A minibinder against Helicobacter 4-diphosphocytidyl-2-C-methyl-D-erythritol kinase

The target is a Helicobacter kinase from the non-mevalonate pathway of isoprenoid synthesis.

Target sequence: MILDVFPKVNVFLKILGQDVLGYHHLVSRFCLVQGGLRDVMEVREGSGFALRGNFDCEIQQNTIYKAIISLKMMLSTQNKDARILDFLEIEVEKNIPTKAGLGGGSADAGVLLHALNRAYFDLRPEQLLCVAREVGADVSFFAMGCGSANVSGIGDCVMVYEEEELDFEIFTPEFSCETKRVYQAYDTWQKSQKHGIKKSSVEKSMIKDSKELSDIKSREILESFTRTSLNDLLAPALSEYPGLAEIEAGLGREWFFSGSGSSFFRIRRSDAHHCTQ

Starting binder, 71 residues: MDEEKDELIKEMVERLKPFFEPFYNWGRKHFGFTDEDVVNFMVDMFDVPNEEVRERLRERFYEQLEELKSR

Computed backbone of the complex, before any changes:
């Protein structure tokens, strides 16, 4: 089988808090970006397991390998035959930038899980999400095979959201943002705010606002709110990366921030629909 | 390390305990994983941000590996 693997964007991303293990809990809307930017994955039955592609990591660090292992574990608990997984030949052409807020390190694994499940195993959605969760938080969204979802928890709780498919344009600067550093900057900013504002009041407002966004369609969200109000990681990223701040200052208001960066996105304009402009 | 962290670490290890031996055997058979590769892979599946918790998980998975090898 041949699979097209598309990136995602975050229409909004709101941080709710941090747990004792250090995980940030969030609410976000993920939307798949179907277009020219994609990885291409070929999956064949062969004489043994093989994983090939333009990876720059060791096999034991590869999310696709992690996905195969997690899937074998789930199939074992369901007394399902997993022997076909030992004979898969997988080839990947990676084109989606990794560590750019687009899910590039998770997208292949999630799409593979969805496709293998449909072809061979017929696990229920909740079982497949358990498999995806063990691989990585963002893998869960891609494993659902949906175009839009409300995502919560640490990124591992996925609720399909039915809406129109938006035509997005992605801009990825030749500048990357380290996710850990952006979250650390968020934590520092949050502590500064708590010194000047009652903790319980701020937290209640953040929770209420996040819930309200989850009920609004993505088009309306992007037409009604600013990139700063929609993505809690934008301000921290701009603070930690002056180069990103210069790039952001040159962007129009129609551009929004995905994940912890460095990518921006917008709804693609159609001049055919706008005869007065 | 507080008691809440210790309980969460126990739960994380117990969740993967039934699968440790099958995973070890499969990884060594197909990819020649070292003991370190196996332990690091198991720890990395949780992707825990707290480094102290990550080291505690590594210690627990090395204990599981030693139990397996002593059979």
């Amino acid at each position: 089988m041949i699979l097209d693997v598309f990136p995602k964007v975050n229409v909004f991303l709101k941080i709710l808090g941090q747990d004792v293990l250090g995980y940030h809990h969030l609410v976000s809307r993920f939307c798949l970006v179907q277009g020219g930017l994609r990885d291409v994955m070929e999956v064949r039955e062969g004489s043994g397991f093989a994983l090939r592609g333009n990876f720059d990591c060791e096999i034991q660090q590869n999310t696709i390998y992690k996905a195969i292992i997690s899937l074998k574990m789930m199939l074992s608990t369901q007394n399902k035959d997993a022997r076909i997984l030992d004979f898969l030949e997988i080839e990947v052409e990676k084109n989606i930038p990794t560590k750019a807020g687009l899910g590039g390190g998770s997208a292949d694994a999630g799409v593979l899980l969805h496709a293998l499940n449909r072809a061979y195993f017929d696990l229920r959605p909740e079982q497949l999400l358990c498999v995806a969760r063990e691989v990585g938080a963002d893998v869960s969204f891609f494993a659902m095979g949906c175009g839009s979802a409300n995502v919560s928890g640490i990124g591992d709780c996925v609720m399909v959201y039915e809406e129109e498919e938006l035509d997005f344009e992605i801009f990825t600067p030749e500048f990357s943002c380290e996710t850990k550093r952006v979250y650390q900057a968020y934590d520092t900013w949050q502590k500064s705010q708590k010194h000047g504002i009652k903790k319980s009041s701020v937290e209640k407002s953040m929770i209420k606002d996040s819930k309200e966004l989850s009920d609004i369609k993505s088009r309306e969200i992007l037409e009604s709110f600013t990139r700063t109000s929609l993505n809690d990681l934008l301000a921290p990223a701009l603070s930690e990366y002056p180069g990103l701040a210069e790039i952001e200052a040159g962007l129009g208001r129609e551009w929004f921030f995905s994940g912890s960066g460095s990518s921006f996105f917008r709804i693609r304009r159609s001049d055919a629909h706008h005869c007065t402009q | 390390m507080d008691e809440e962290k210790d309980e969460l670490i126990k739960e994380m290890v117990e969740r993967l305990k039934p699968f440790f031996e099958p995973f070890y055997n499969w990884g060594r058979k197909h990819f020649g994983f070292t003991d370190e590769d196996v332990v690091n892979f198991m720890v990395d599946m949780f992707d825990v941000p707290n480094e102290e918790v990550r080291e505690r998980l590594r210690e627990r998975f090395y204990e599981q590996l030693e139990e397996l090898k002593s059979r």

The site spanned a helical face of the target, including Tyr65, Lys66, Ile69 and Met73, nearby Glu134, and a strand-and-loop segment from Val20 to Tyr23. All structures were modelled, and each effect came from comparing computed interfaces, with nothing measured. Each variant was built on, and compared with, the best design so far, the incumbent. All mutations were in the binder.

1. The p.Arg15Tyr, p.Glu51Ile variant did essentially nothing to predicted binding and was not kept. In helix 1, Tyr15 replaced a salt bridge to target Glu134 with packing against it, and removed a positive charge near target Arg133. These effects may have offset each other. Position 51, in helix 3, lost only a faint contact with target Lys180.

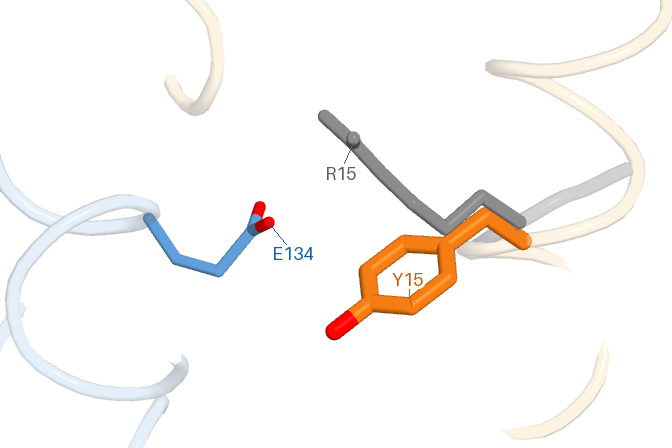
The p.Arg15Tyr mutation beside target Glu134, with the old side chain gray, the new one orange and target residues blue. These views use one predicted model apiece and draw its polar contacts as dashes; some don't hold up in repeat predictions, and the text doesn't count them.

2. Introduced together, p.Lys5His and p.Phe46Ala were neutral for predicted binding, and the incumbent stayed. His5, in helix 1, gained a hydrogen bond to the backbone of target Val20. Position 46, in helix 2, bonded to target Tyr23 through its own backbone, which alanine could do as well as phenylalanine.

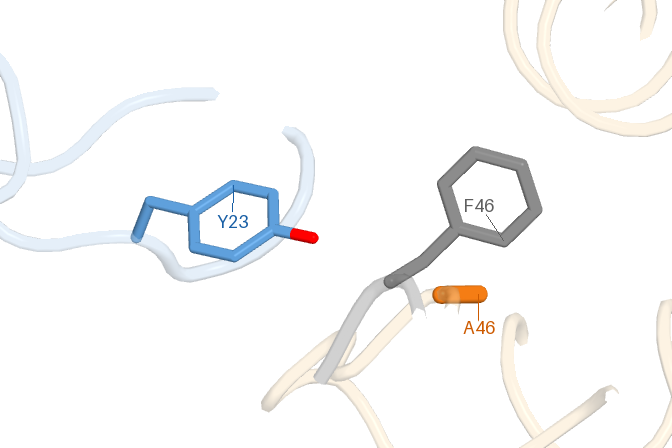
The p.Phe46Ala mutation near target Tyr23.

3. For p.Phe23Leu with p.Trp26His, both in helix 1, the computed verdict was an improved binder, and both were carried forward. Leu23 still rested on target Ile69. His26 gave up tryptophan's contacts with target Ile68, Ile69, Lys72 and Asp86, but lay against target Phe49 and Tyr65 and hydrogen-bonded to the latter. Smaller side chains may have let the helix seat better, though neither mutation was tested alone.

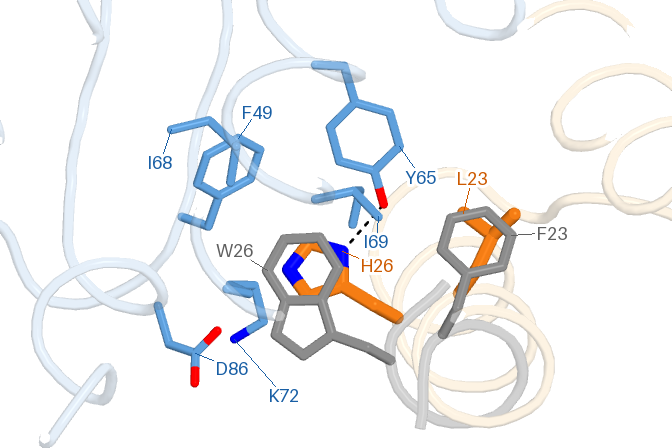
The p.Trp26His and p.Phe23Leu mutations with target Phe49, Tyr65, Ile68, Ile69, Lys72 and Asp86.

4. The p.Leu8Tyr, p.Tyr62Ile pair was predicted to bind better and became the incumbent. Tyr8, in helix 1, kept the contact with target Leu21, perhaps covering it more broadly with its ring. Position 62, in helix 3, had no lasting target contact in either form. Elsewhere, binder Asp47 gained a salt bridge to target Lys180 and binder Val53 left Leu21, so the source of the gain was uncertain.

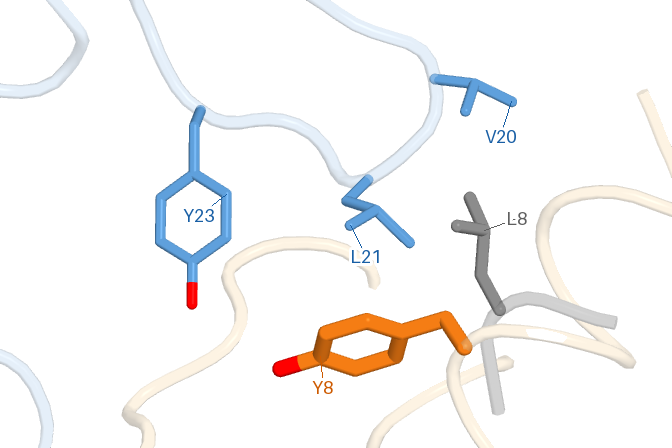
The p.Leu8Tyr mutation beside target Val20, Leu21 and Tyr23.

5. After p.Glu4Arg and p.Leu23Ala, predicted affinity was reduced, and both were dropped. Two helix 1 contacts faded: Arg4 only grazed target Val20, and Ala23 hardly reached target Ile69. A methyl group was probably too short for a hydrophobic surface that both phenylalanine and leucine had covered.

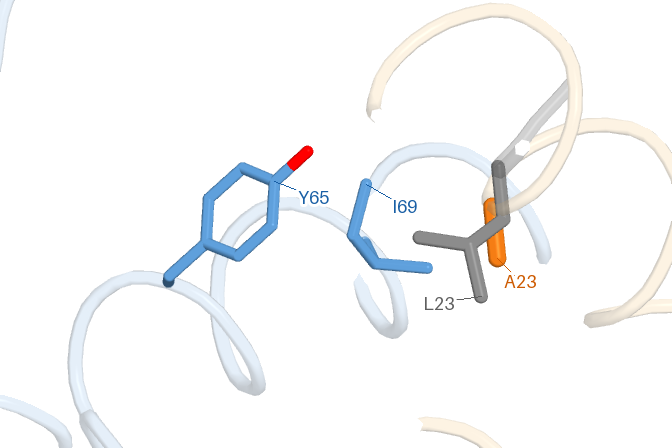
The p.Leu23Ala mutation facing target Tyr65 and Ile69.

6. With p.Phe19Thr, p.Phe31Ile and p.Met45Phe, modelled binding went down sharply, and the incumbent stood. In helix 1, Thr19 still met target Met73, and Ile31 still met target Phe49, Ile59 and Tyr65. In helix 2, Phe45 exchanged target Ile69 for Lys66, Ser70 and Glu134. Binder Asp47 lost its salt bridge. The contacts did not explain so large a fall, although swapping two rings for β-branched residues, which suit helices poorly, may have contributed.

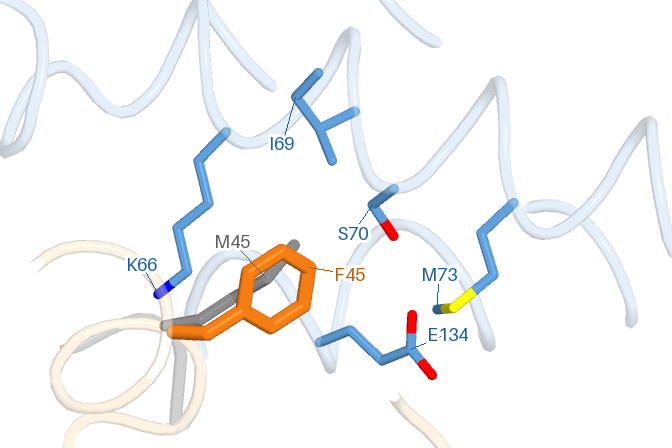
The p.Met45Phe mutation among target Lys66, Ile69, Ser70, Met73 and Glu134.

7. What p.Phe19His did to predicted binding was improve it, and it was retained. Histidine stayed against target Met73, and the gain came despite loss of the salt bridge from binder Asp47 to target Lys180. No new contact accounted for it; a more polar ring may have suited a spot near target Ser76 and Thr77.

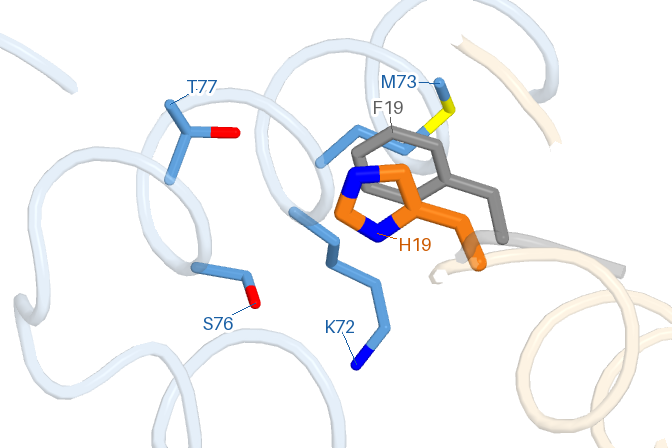
The p.Phe19His mutation near target Lys72, Met73, Ser76 and Thr77.

8. Together, p.Asp2Ile, p.Phe31Thr and p.Phe41Tyr were a large setback for predicted binding and were discarded. Position 2 made no stable target contact before or after. Thr31 lost target Phe49, and Tyr41, in helix 2, lost target Ile69. Binder Arg15 also lost its salt bridge, and binder Gly27 its backbone bond to target Tyr65. The hydrophobic centre appeared to loosen, but no single mutation could be blamed.

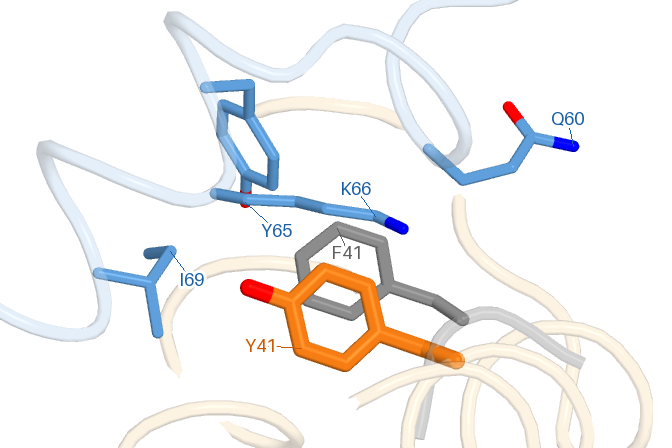
The p.Phe41Tyr mutation with target Gln60, Tyr65, Lys66 and Ile69.

9. The p.Tyr8Trp, p.Asp47Ile variant was modelled as an impaired binder and set aside. Trp8 still lay on target Leu21, and Ile47, in the loop after helix 2, kept the backbone hydrogen bond to target Tyr23. With those preserved and others gained elsewhere, the contacts left the decline unexplained.

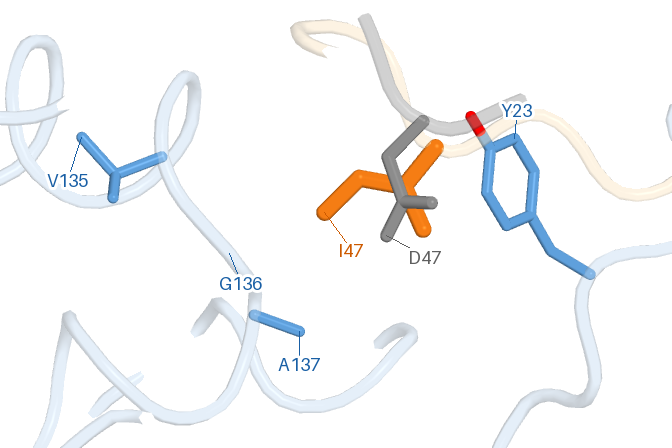
The p.Asp47Ile mutation near target Tyr23, Val135, Gly136 and Ala137.

10. For p.Gly27His with p.Met45Phe, the computed call was better, and both were adopted. In helix 1, His27 stacked against target Tyr65 and hydrogen-bonded to it, where glycine had offered only backbone; binder His26 lost its own hold there. Methionine at 45 had touched target Ile69 and Ser70, whereas Phe45 also reached Lys66, Met73 and Glu134, with a backbone hydrogen bond to Lys66. Its appearance in variant 6 as well suggested that the accompanying residues mattered.

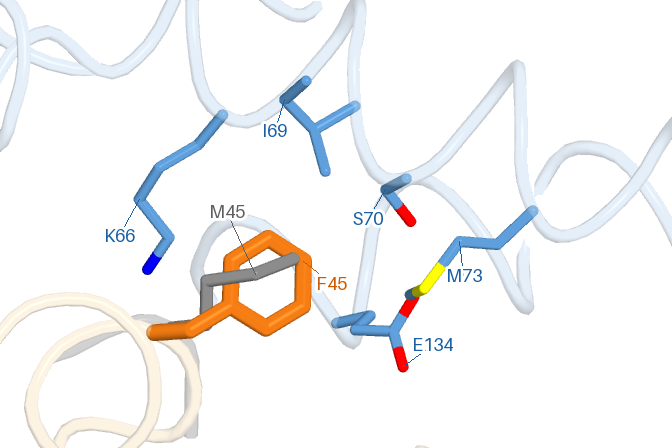
The p.Met45Phe mutation against target Lys66, Ile69, Ser70, Met73 and Glu134.

11. Following p.Lys5Gln and p.Val48Ile, expected affinity fell, so neither was kept. Gln5 added a hydrogen bond to the backbone of target Val20. In the binder's loop, Ile48 kept target Leu21 but lost Tyr23, suggesting that the extra carbon fitted poorly.

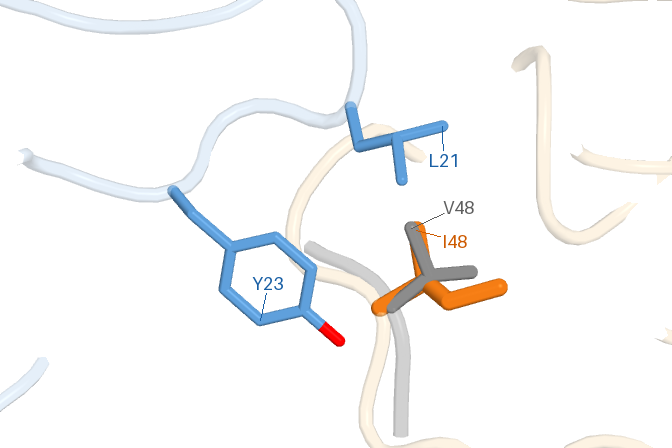
The p.Val48Ile mutation beside target Leu21 and Tyr23.

12. With p.His26Leu, p.Phe31Tyr and p.Phe41Trp, predicted binding went up, giving a new incumbent. Position 26 remained marginal, with leucine brushing target Tyr65 and Ile69. Tyr31 stayed on Tyr65 and traded target Ile59 for Gln60. Trp41 retained Gln60 and Tyr65, added Ile69 and hydrogen-bonded to the Gln60 backbone. An indole offers both a broad face and an NH donor, making it a plausible, though unisolated, contributor.

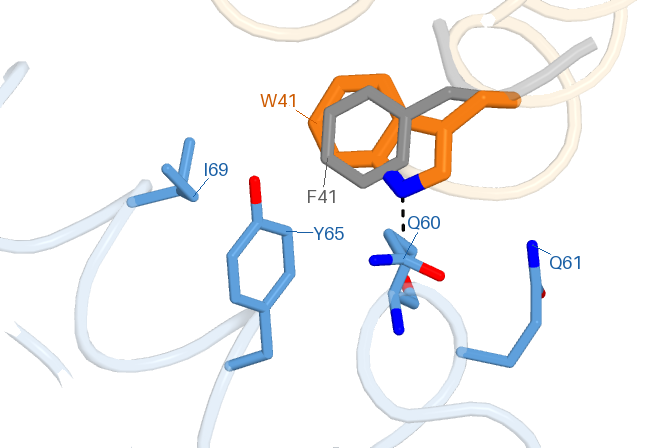
The p.Phe41Trp mutation with target Gln60, Gln61, Tyr65 and Ile69.

13. The effect of p.Pro49Ala on modelled binding was to reduce it, and proline stayed. In the binder's loop, proline had rested on target Gly22 and Tyr23, while alanine reached only Gly22. The ring probably supplied both packing surface and rigidity.

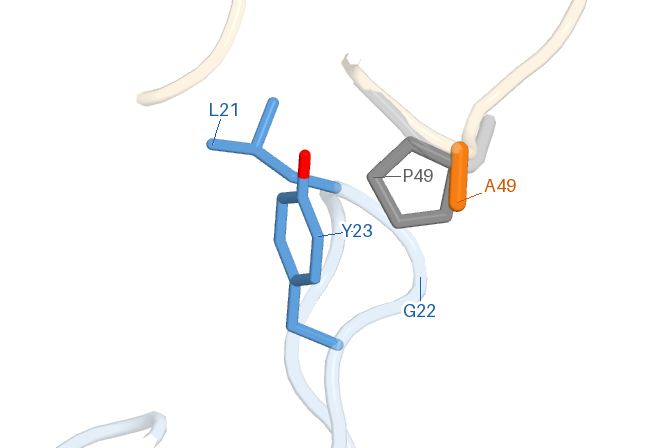
The p.Pro49Ala mutation beside target Leu21, Gly22 and Tyr23.

14. Introducing p.Leu16Ile and p.Pro49Asp was a setback for predicted binding, and both were rejected. Ile16, in helix 1, met target Met73 more firmly, and Asp49 formed a salt bridge with target Lys180. However, position 49 left target Gly22 and Tyr23, and binder Asn50 lost its backbone pairing with target Leu21. The new ion pair apparently could not replace a well-seated loop.

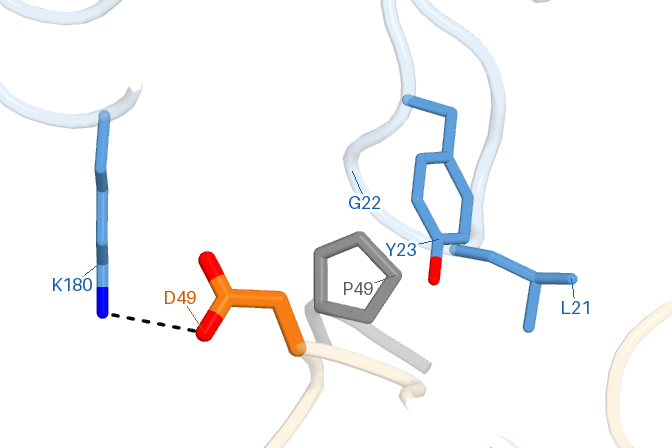
The p.Pro49Asp mutation with target Leu21, Gly22, Tyr23 and Lys180.

15. For p.Val48Ala, the predicted verdict was a severely impaired binder, which was not retained. Valine had sat against target Tyr23; with alanine, the binder could not be placed reliably at all. Alongside variant 11, this suggested an anchor with a narrow size preference.

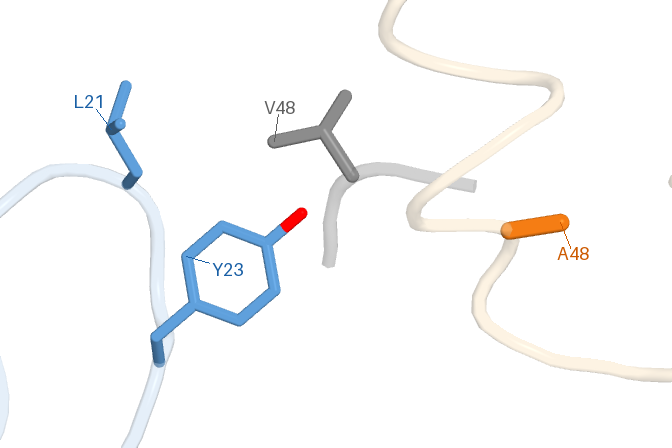
The p.Val48Ala variant laid onto the earlier design's pose, beside target Leu21 and Tyr23.

16. The p.Arg15Glu, p.Phe45Leu pair was predicted to bind far worse, leaving the incumbent unchanged. Glu15 still touched target Met73 but turned the salt bridge with Glu134 into a meeting of like charges. Leu45 kept only target Lys66 from the ring's broad patch. Repulsion and lost packing could both have contributed.

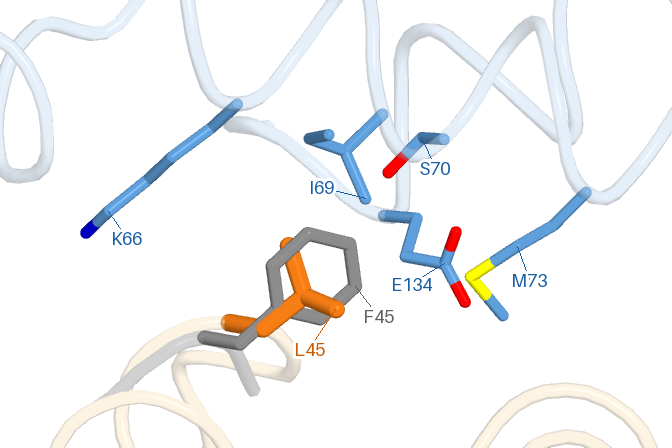
The p.Phe45Leu mutation with target Lys66, Ile69, Ser70, Met73 and Glu134.

The best design was variant 12, predicted to bind far better than the start, with a confidently modelled interface. It carried p.Leu8Tyr, p.Phe19His, p.Phe23Leu, p.Trp26Leu, p.Gly27His, p.Phe31Tyr, p.Phe41Trp, p.Met45Phe and p.Tyr62Ile.

Final sequence: MDEEKDEYIKEMVERLKPHFEPLYNLHRKHYGFTDEDVVNWMVDFFDVPNEEVRERLRERFIEQLEELKSR

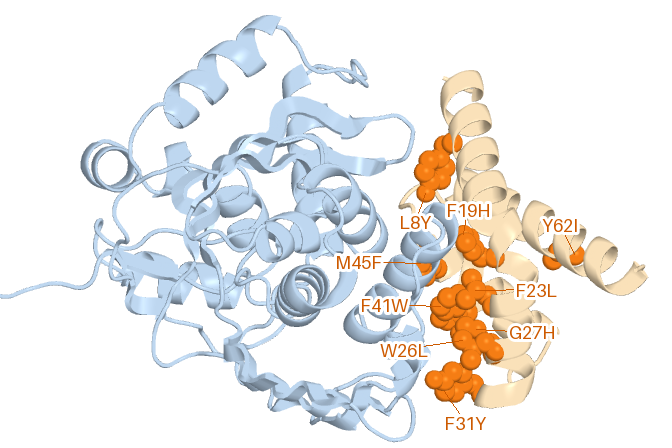
The final complex, with the target pale blue, the binder pale orange and side chains differing from the start as orange spheres.

On the target's helical face, the predictions favored rings: binder His27, Tyr31 and Trp41 around target Tyr65 and Gln60, His19 on Met73, and Phe45 spanning Lys66 to Met73 and reaching Glu134. Binder Leu23 covered target Ile69, and Arg15 complemented Glu134. On the strand-and-loop segment, they favored binder Tyr8 on target Leu21, Val48 and Pro49 against Tyr23, and Asn50 paired with the Leu21 backbone. Only the preferences at binder positions 19, 48 and 49 rested on single mutations. The predictions argued most directly against shrinking Val48 or replacing Pro49 and, from combined variants, against alanine at 23, β-branched residues at 19 or 31, leucine at 45 and a negative charge facing target Glu134.